The binder covers a largely hydrophobic patch of strands and loops on its target, a gliding motility-associated C-terminal domain-containing protein from Sporocytophaga sp. The sequence shown may be just one domain of that protein.

Target: ILTNLEGGLVFKPSNPAPNNVFKITVPNLSNTKLEVLNASGVTVYPESTFLQWDGKDTNGEACANGTYRFNIKVNGTVIYQGQLILKRM

Starting nanobody (VHH): EVQLQASGGGLVQAGGSLRLSCAASGSLSFGMVFAWYRQSPGKERELVAKSIADYKEYADSVKGRFTISNDAAKNTVDLQMNSLKPEDTAVYYCNAFKFVPTSNGLEGEEVWGQGTQVTVSS

Every structure and binding outcome here comes from computation, not experiment. Numbering runs sequentially along each chain, without an antibody scheme.

At the start, the binder's CDR3 runs alongside target K23 to T25, making backbone hydrogen bonds, while CDR1 and CDR2 lie against target I1, L29 and the stretch from V74 to I79. Each variant is made from and compared with the incumbent, the best design so far. Edited residues belong to the binder, and the residues they touch belong to the target.

What follows from three CDR3 edits, F to L at position 97, S to G at 103 and G to E at 105? F97 packs against target V26, P27 and L29, S103 hydrogen-bonds to N19, and G105 grazes L9, F22 and K23.

Result: Predicted affinity increases, and all three edits carry forward. L97 keeps only P27, G103 forms a backbone hydrogen bond with V10, and E105 rests against K23. Binder N104 gains contacts with F11 and the V21 backbone. The loop may seat better, though no single edit can be credited.

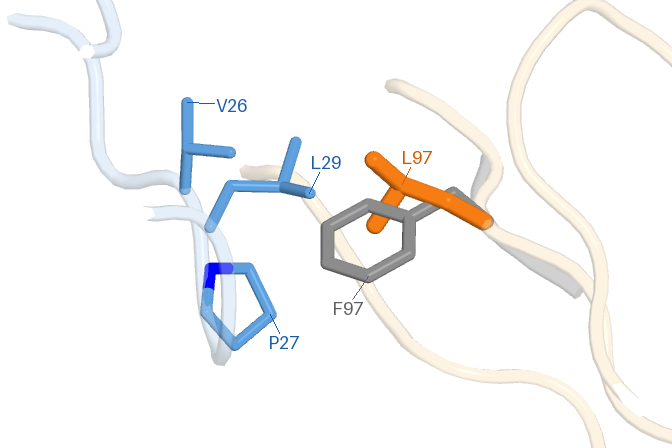
F to L at 97 near target V26, P27 and L29; close-ups show old side chains in gray, new ones in orange and target residues in blue. Dashes in these pictures mark polar contacts in a single prediction; the text follows the consensus of the predictions, so the two can differ.

How does the binder respond to P to F at position 101 and G to F at 103? P101 packs on target L9, and G103 bonds to the V10 backbone.

Result: The modelled interface deteriorates. F101 still meets L9, but F103 loses the V10 bond, and binder N104 loses F11 and P18. Two bulky rings probably disturb a bend suited to proline and glycine.

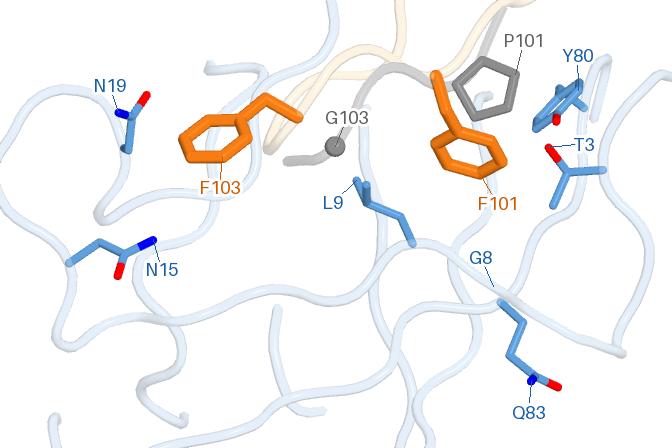
P to F at 101 and G to F at 103, near target L9, N19 and Y80.

What about M to R at position 32 in CDR1, with Y to R at 55 in CDR2? M32 lies against target I1 and I79, while Y55 has no lasting contact.

Result: Predicted affinity is essentially unchanged, so the incumbent stays. R32 keeps I79 and trades I1 for a hydrogen bond to the V78 backbone, possibly an even exchange. R55 also stays clear of the target.

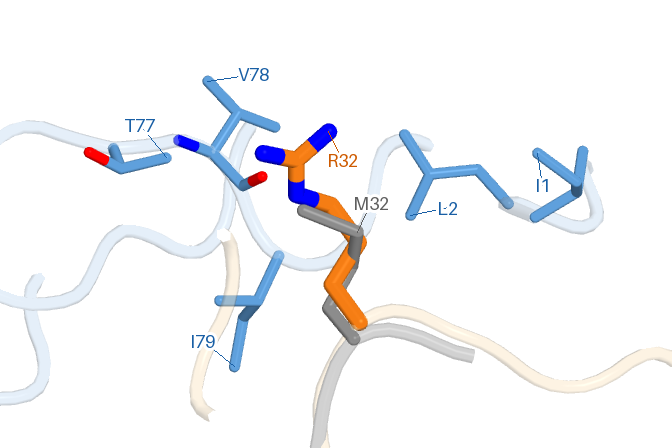
M to R at 32, near target I1, V78 and I79.

How do L to Y at position 106 and G to Y at 108 fare in CDR3? L106 packs against target F22, F70 and Y80, and its backbone bonds to K23 and T25. The G108 backbone also bonds to T25.

Result: The variant is expected to be a much weaker binder. No reliable pose emerges, so its contacts are unknown. Two large rings may not fit where the backbones lie so close.

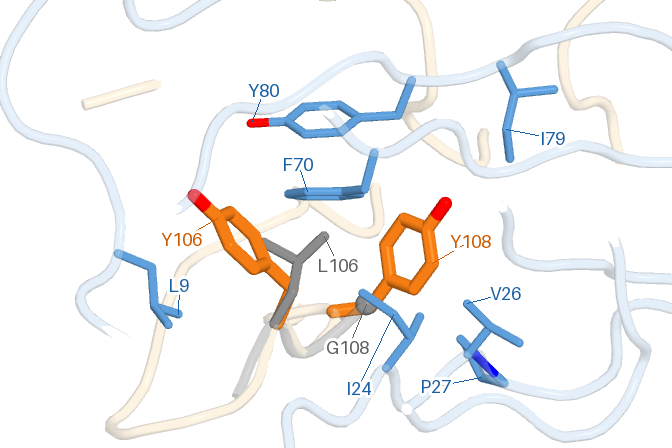
L to Y at 106 and G to Y at 108, with target I24, V26, F70 and Y80.

What happens with P to L at position 101 and E to D at 105? P101 touches target L9, and E105 leans on K23.

Result: The pair is predicted to destabilize the complex. L101 retains L9 and D105 adds a salt bridge with K23, but the contacts of binder G103 with V10 and N104 with F11 disappear. A change in loop shape may outweigh the new charge pair.

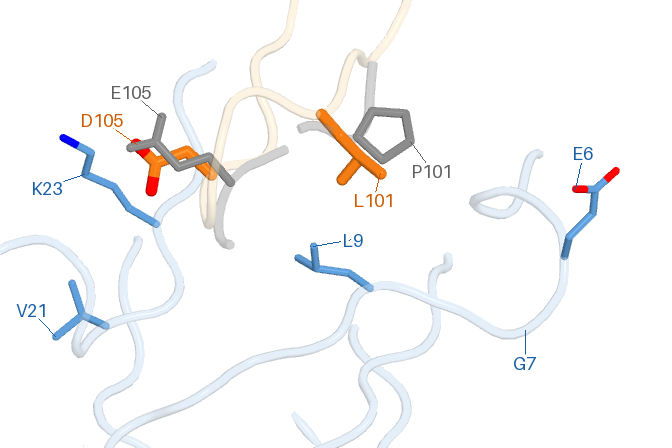
P to L at 101 and E to D at 105, near target L9 and K23.

In CDR1, what comes of G to D at position 31 and V to N at 33? G31 brushes target L2, and V33 packs on L29.

Result: Predicted affinity decreases. D31 remains marginal, and N33 makes no steady contact. A polar amide is probably a poor replacement for valine beside the target's leucine.

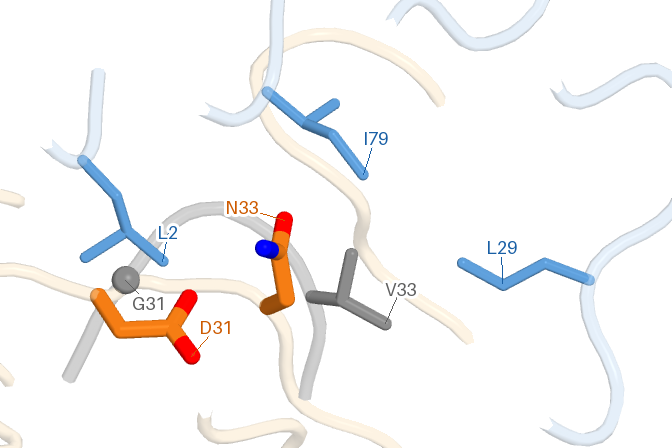
G to D at 31 and V to N at 33, near target L2, L29 and I79.

What is the effect of V to L at position 33, G to I at 103 and L to E at 106? V33 meets target L29, G103 bonds to V10, and L106 sits against F22, F70 and Y80.

Result: The modelled interface deteriorates sharply, and the pose shifts. L33 touches P27 and L29, and I103 touches L9 and F22. E106 packs only on T25, without the backbone bonds to K23 and T25. A charge at this hydrophobic site is a likely cause, though it is not tested alone.

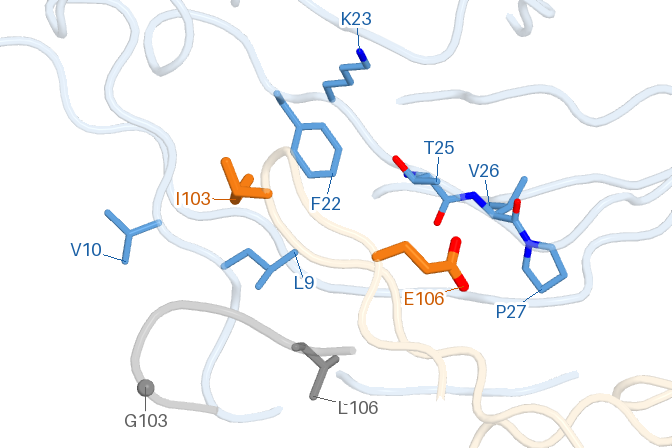
L to E at 106 and G to I at 103, with the old binder overlaid on the new pose near target L9, F22, K23 and T25.

Where do M to Y at position 32 and F to K at 99 lead? M32 contacts target I1 and I79, while F99 in CDR3 packs against I72, I79 and Y80.

Result: Predicted affinity decreases greatly. Y32 touches L2 instead, and K99 reaches L5 and Y80 but loses both isoleucines. Binder F30 moves onto V26, I72 and Y80 without rescuing the variant. Charged, flexible lysine seems ill suited to this nonpolar patch.

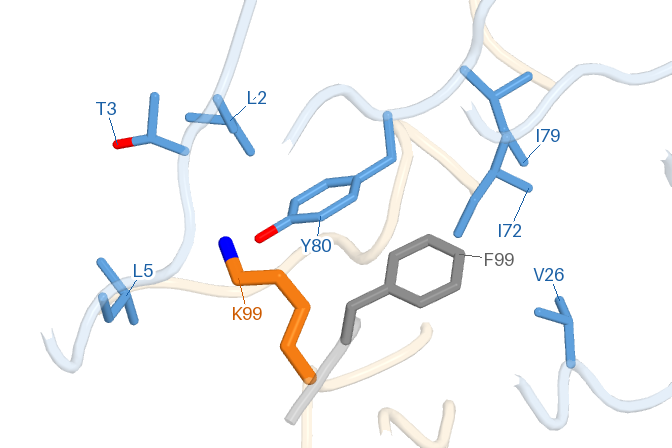
F to K at 99, near target L5, I72, I79 and Y80.

How about I to R at position 52 in CDR2, with G to E at 108? I52 packs on target L29 and V74, and G108 bonds to the T25 backbone.

Result: A far weaker binder is expected. R52 touches L29 and I79 but leaves V74, while E108 meets V26 and P27 and loses the T25 bond. Both edits put charge against nonpolar residues, which plausibly costs more than the new packing returns.

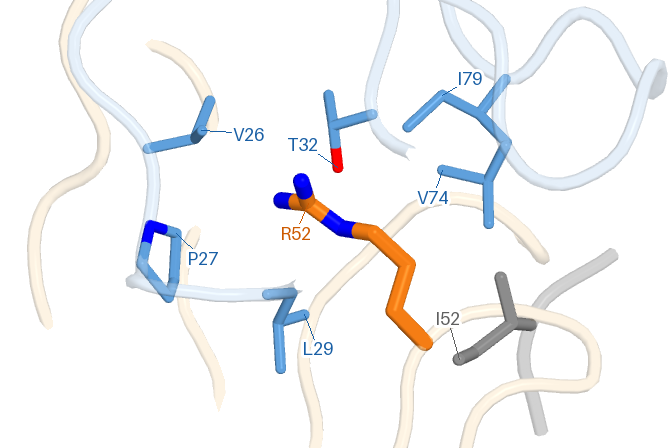
I to R at 52, near target L29, V74 and I79.

What do A to V at position 53 in CDR2 and E to D at 110 in CDR3 bring? A53 rests on target T77, and E110 hydrogen-bonds to N28.

Result: The modelled interface deteriorates. Both new residues keep those contacts, while binder P101 loses L9 and G103 loses V10. The contacts at the edited sites do not explain the decline.

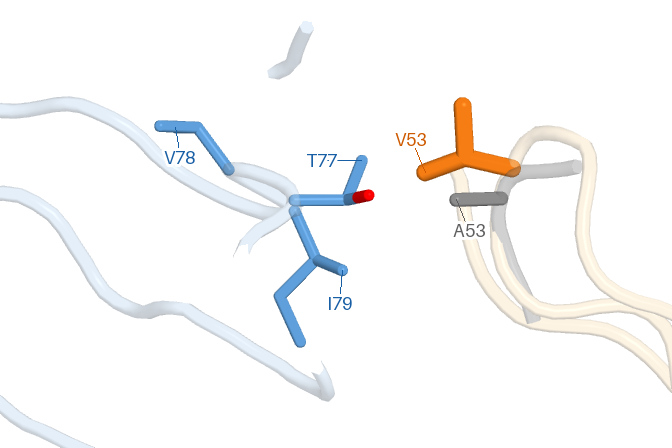
A to V at 53, near target T77, V78 and I79.

What if the edits are E to K at position 105 and G to F at 108? E105 lies against target K23, and G108 bonds to T25.

Result: These edits are predicted to destabilize the complex. K105 hardly reaches K23, perhaps because like charges repel. F108 packs on I24, V26 and P27, but the T25 bond is gone, suggesting that added packing does not replace close backbone pairing.

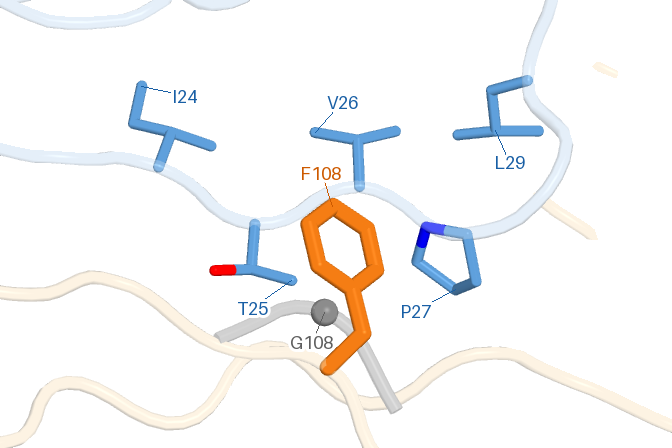
G to F at 108, near target I24, T25, V26 and P27.

How do I to K at position 52 and F to L at 99 compare? I52 contacts target L29 and V74, and F99 contacts I72, I79 and Y80.

Result: Predicted affinity decreases steeply. K52 only skims V74, and L99 holds Y80 alone. Both hydrophobic sites appear poorly filled, even though leucine is itself nonpolar.

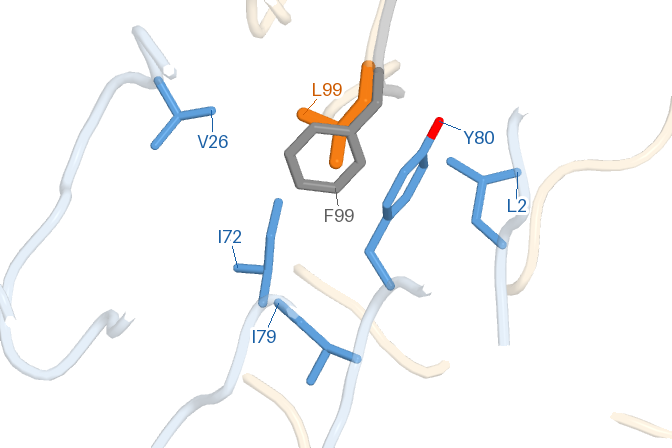
F to L at 99, near target I72, I79 and Y80.

What follows from G to L at position 31, F to V at 99 and G to S at 108? G31 grazes target L2, F99 spans I72, I79 and Y80, and G108 bonds to T25.

Result: The variant is expected to be a much weaker binder. L31 adds little, V99 keeps only Y80, and S108 loses the T25 bond. Valine is probably too short for its site, and even serine may crowd the backbone pairing.

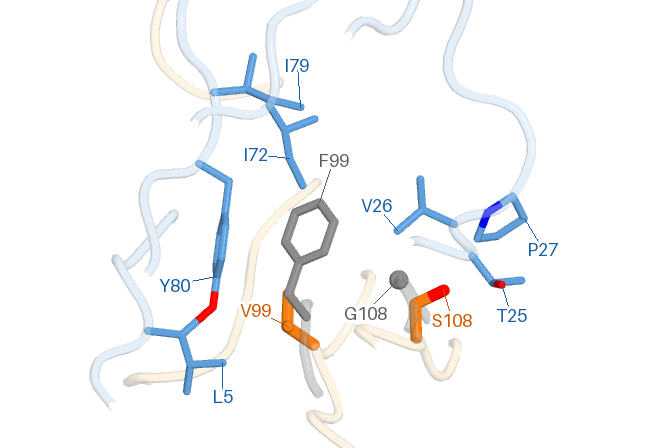
F to V at 99 and G to S at 108, near target T25, I72, I79 and Y80.

What happens with F to W at position 30 in CDR1 and E to N at 110? F30 has no persistent contact, and E110 hydrogen-bonds to target N28.

Result: The modelled interface improves, and both edits join the incumbent. W30 lightly touches L2 and Y80, and N110 brushes P27 and N28 without the hydrogen bond. Binder M32 gains a backbone bond with I79, so CDR1 may sit better, although some contacts elsewhere are lost.

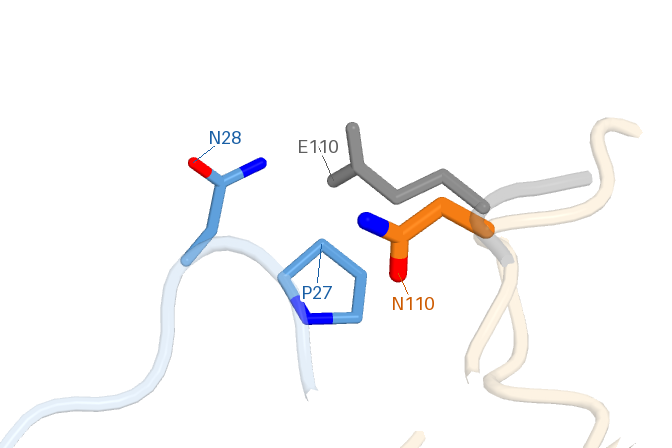
E to N at 110, near target P27 and N28.

How do N to T at position 104, E to Y at 105 and G to K at 108 fare? N104 packs on target F11 and N19 and hydrogen-bonds to the backbones of P18, V21 and K23. E105 touches K23, and G108 bonds to T25.

Result: The edits are predicted to destabilize the complex severely, and no trustworthy pose is found. Shorter, branched threonine may be unable to reproduce asparagine's bonds, but either other edit could also be responsible.

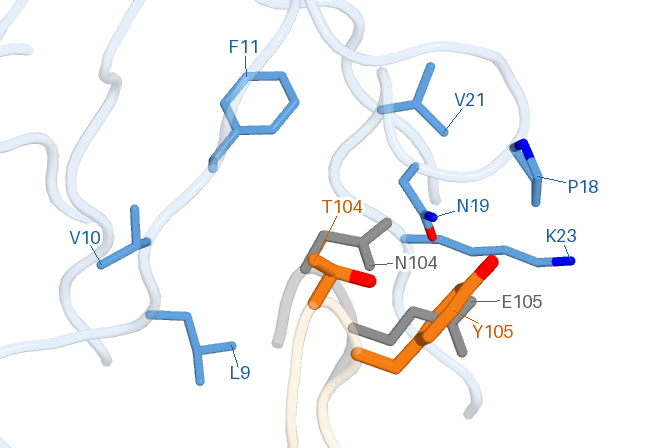
N to T at 104 and E to Y at 105, with target F11, P18, V21 and K23.

What about I to M at position 52, P to F at 101 and G to R at 108? I52 packs on target V74, P101 packs on L9, and G108 bonds to T25.

Result: Predicted affinity decreases greatly, and the binder's placement is too uncertain to read contacts from. Extra bulk in CDR3 is a plausible cause, consistent with the earlier variants at 101 and 108.

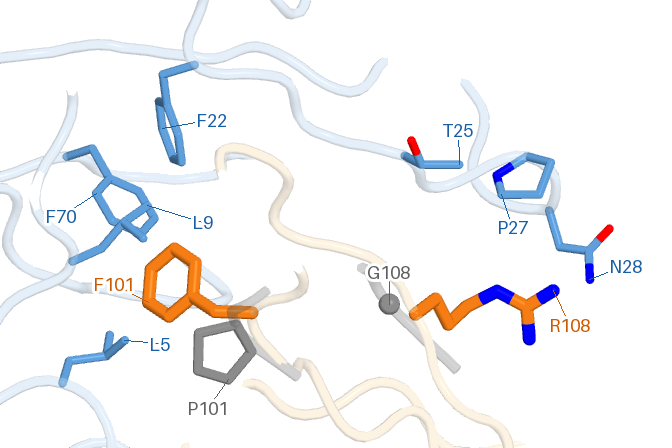
P to F at 101 and G to R at 108, with target L9, T25 and P27.

In CDR1, what comes of L to G at position 28 and M to R at 32? L28 just brushes target T3. M32 packs on I1 and I79 and bonds to the I79 backbone.

Result: A stronger binder is expected, and both edits carry forward. G28 stays marginal, while R32 keeps the I79 contacts and adds a hydrogen bond to the V78 backbone. Binder G103 loses its V10 bond. Since R32 brought no gain when paired with R55, the benefit may depend on glycine's flexibility or on the intervening edits.

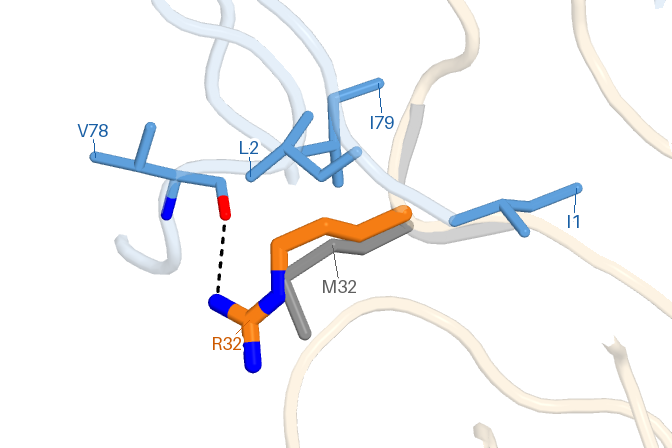
M to R at 32, near target I1, V78 and I79.

This variant is the best overall, with a confidently modelled interface and much higher predicted affinity than the start. It carries G28, W30, R32, L97, G103, E105 and N110.

Final design: EVQLQASGGGLVQAGGSLRLSCAASGSGSWGRVFAWYRQSPGKERELVAKSIADYKEYADSVKGRFTISNDAAKNTVDLQMNSLKPEDTAVYYCNALKFVPTGNELEGENVWGQGTQVTVSS

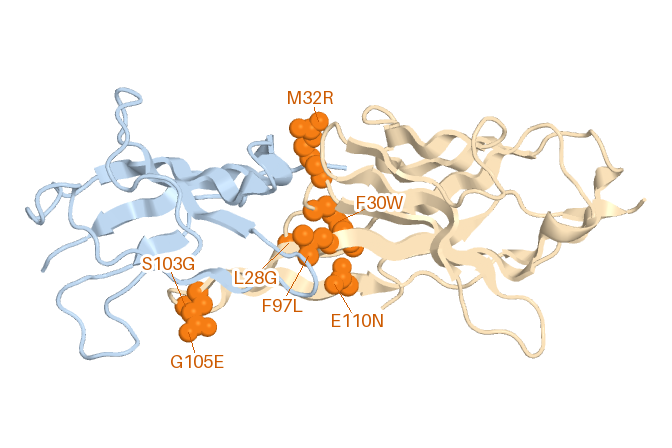
The final complex, with the target pale blue, the binder pale orange and side chains that differ from the start as orange spheres.

For this target, the predictions favor a CDR3 that pairs closely with the backbone of target K23 and T25. That means asparagine at binder position 104 to bond with P18 and V21, leucine at 106 against I24, F70 and Y80, and glycine at 108. Proline at 101 and glycine at 103 seem to suit the loop's shape, and glutamate at 105 suits the target's K23.

They also favor phenylalanine at binder position 99 against target V26, I72 and Y80, with branched hydrophobic residues at 33 and 52 near L29, V74 and I79. In the final CDR1, W30 bonds through its backbone to target T3, and R32 bonds to V78 and I79.

The predictions argue against any side chain at binder position 108, added bulk at 101 or 103, smaller residues at 99, and charge at 52, 99 or 106. Because every variant combines edits, these preferences are inferences, best supported where a pattern recurs, as at 99 and 108.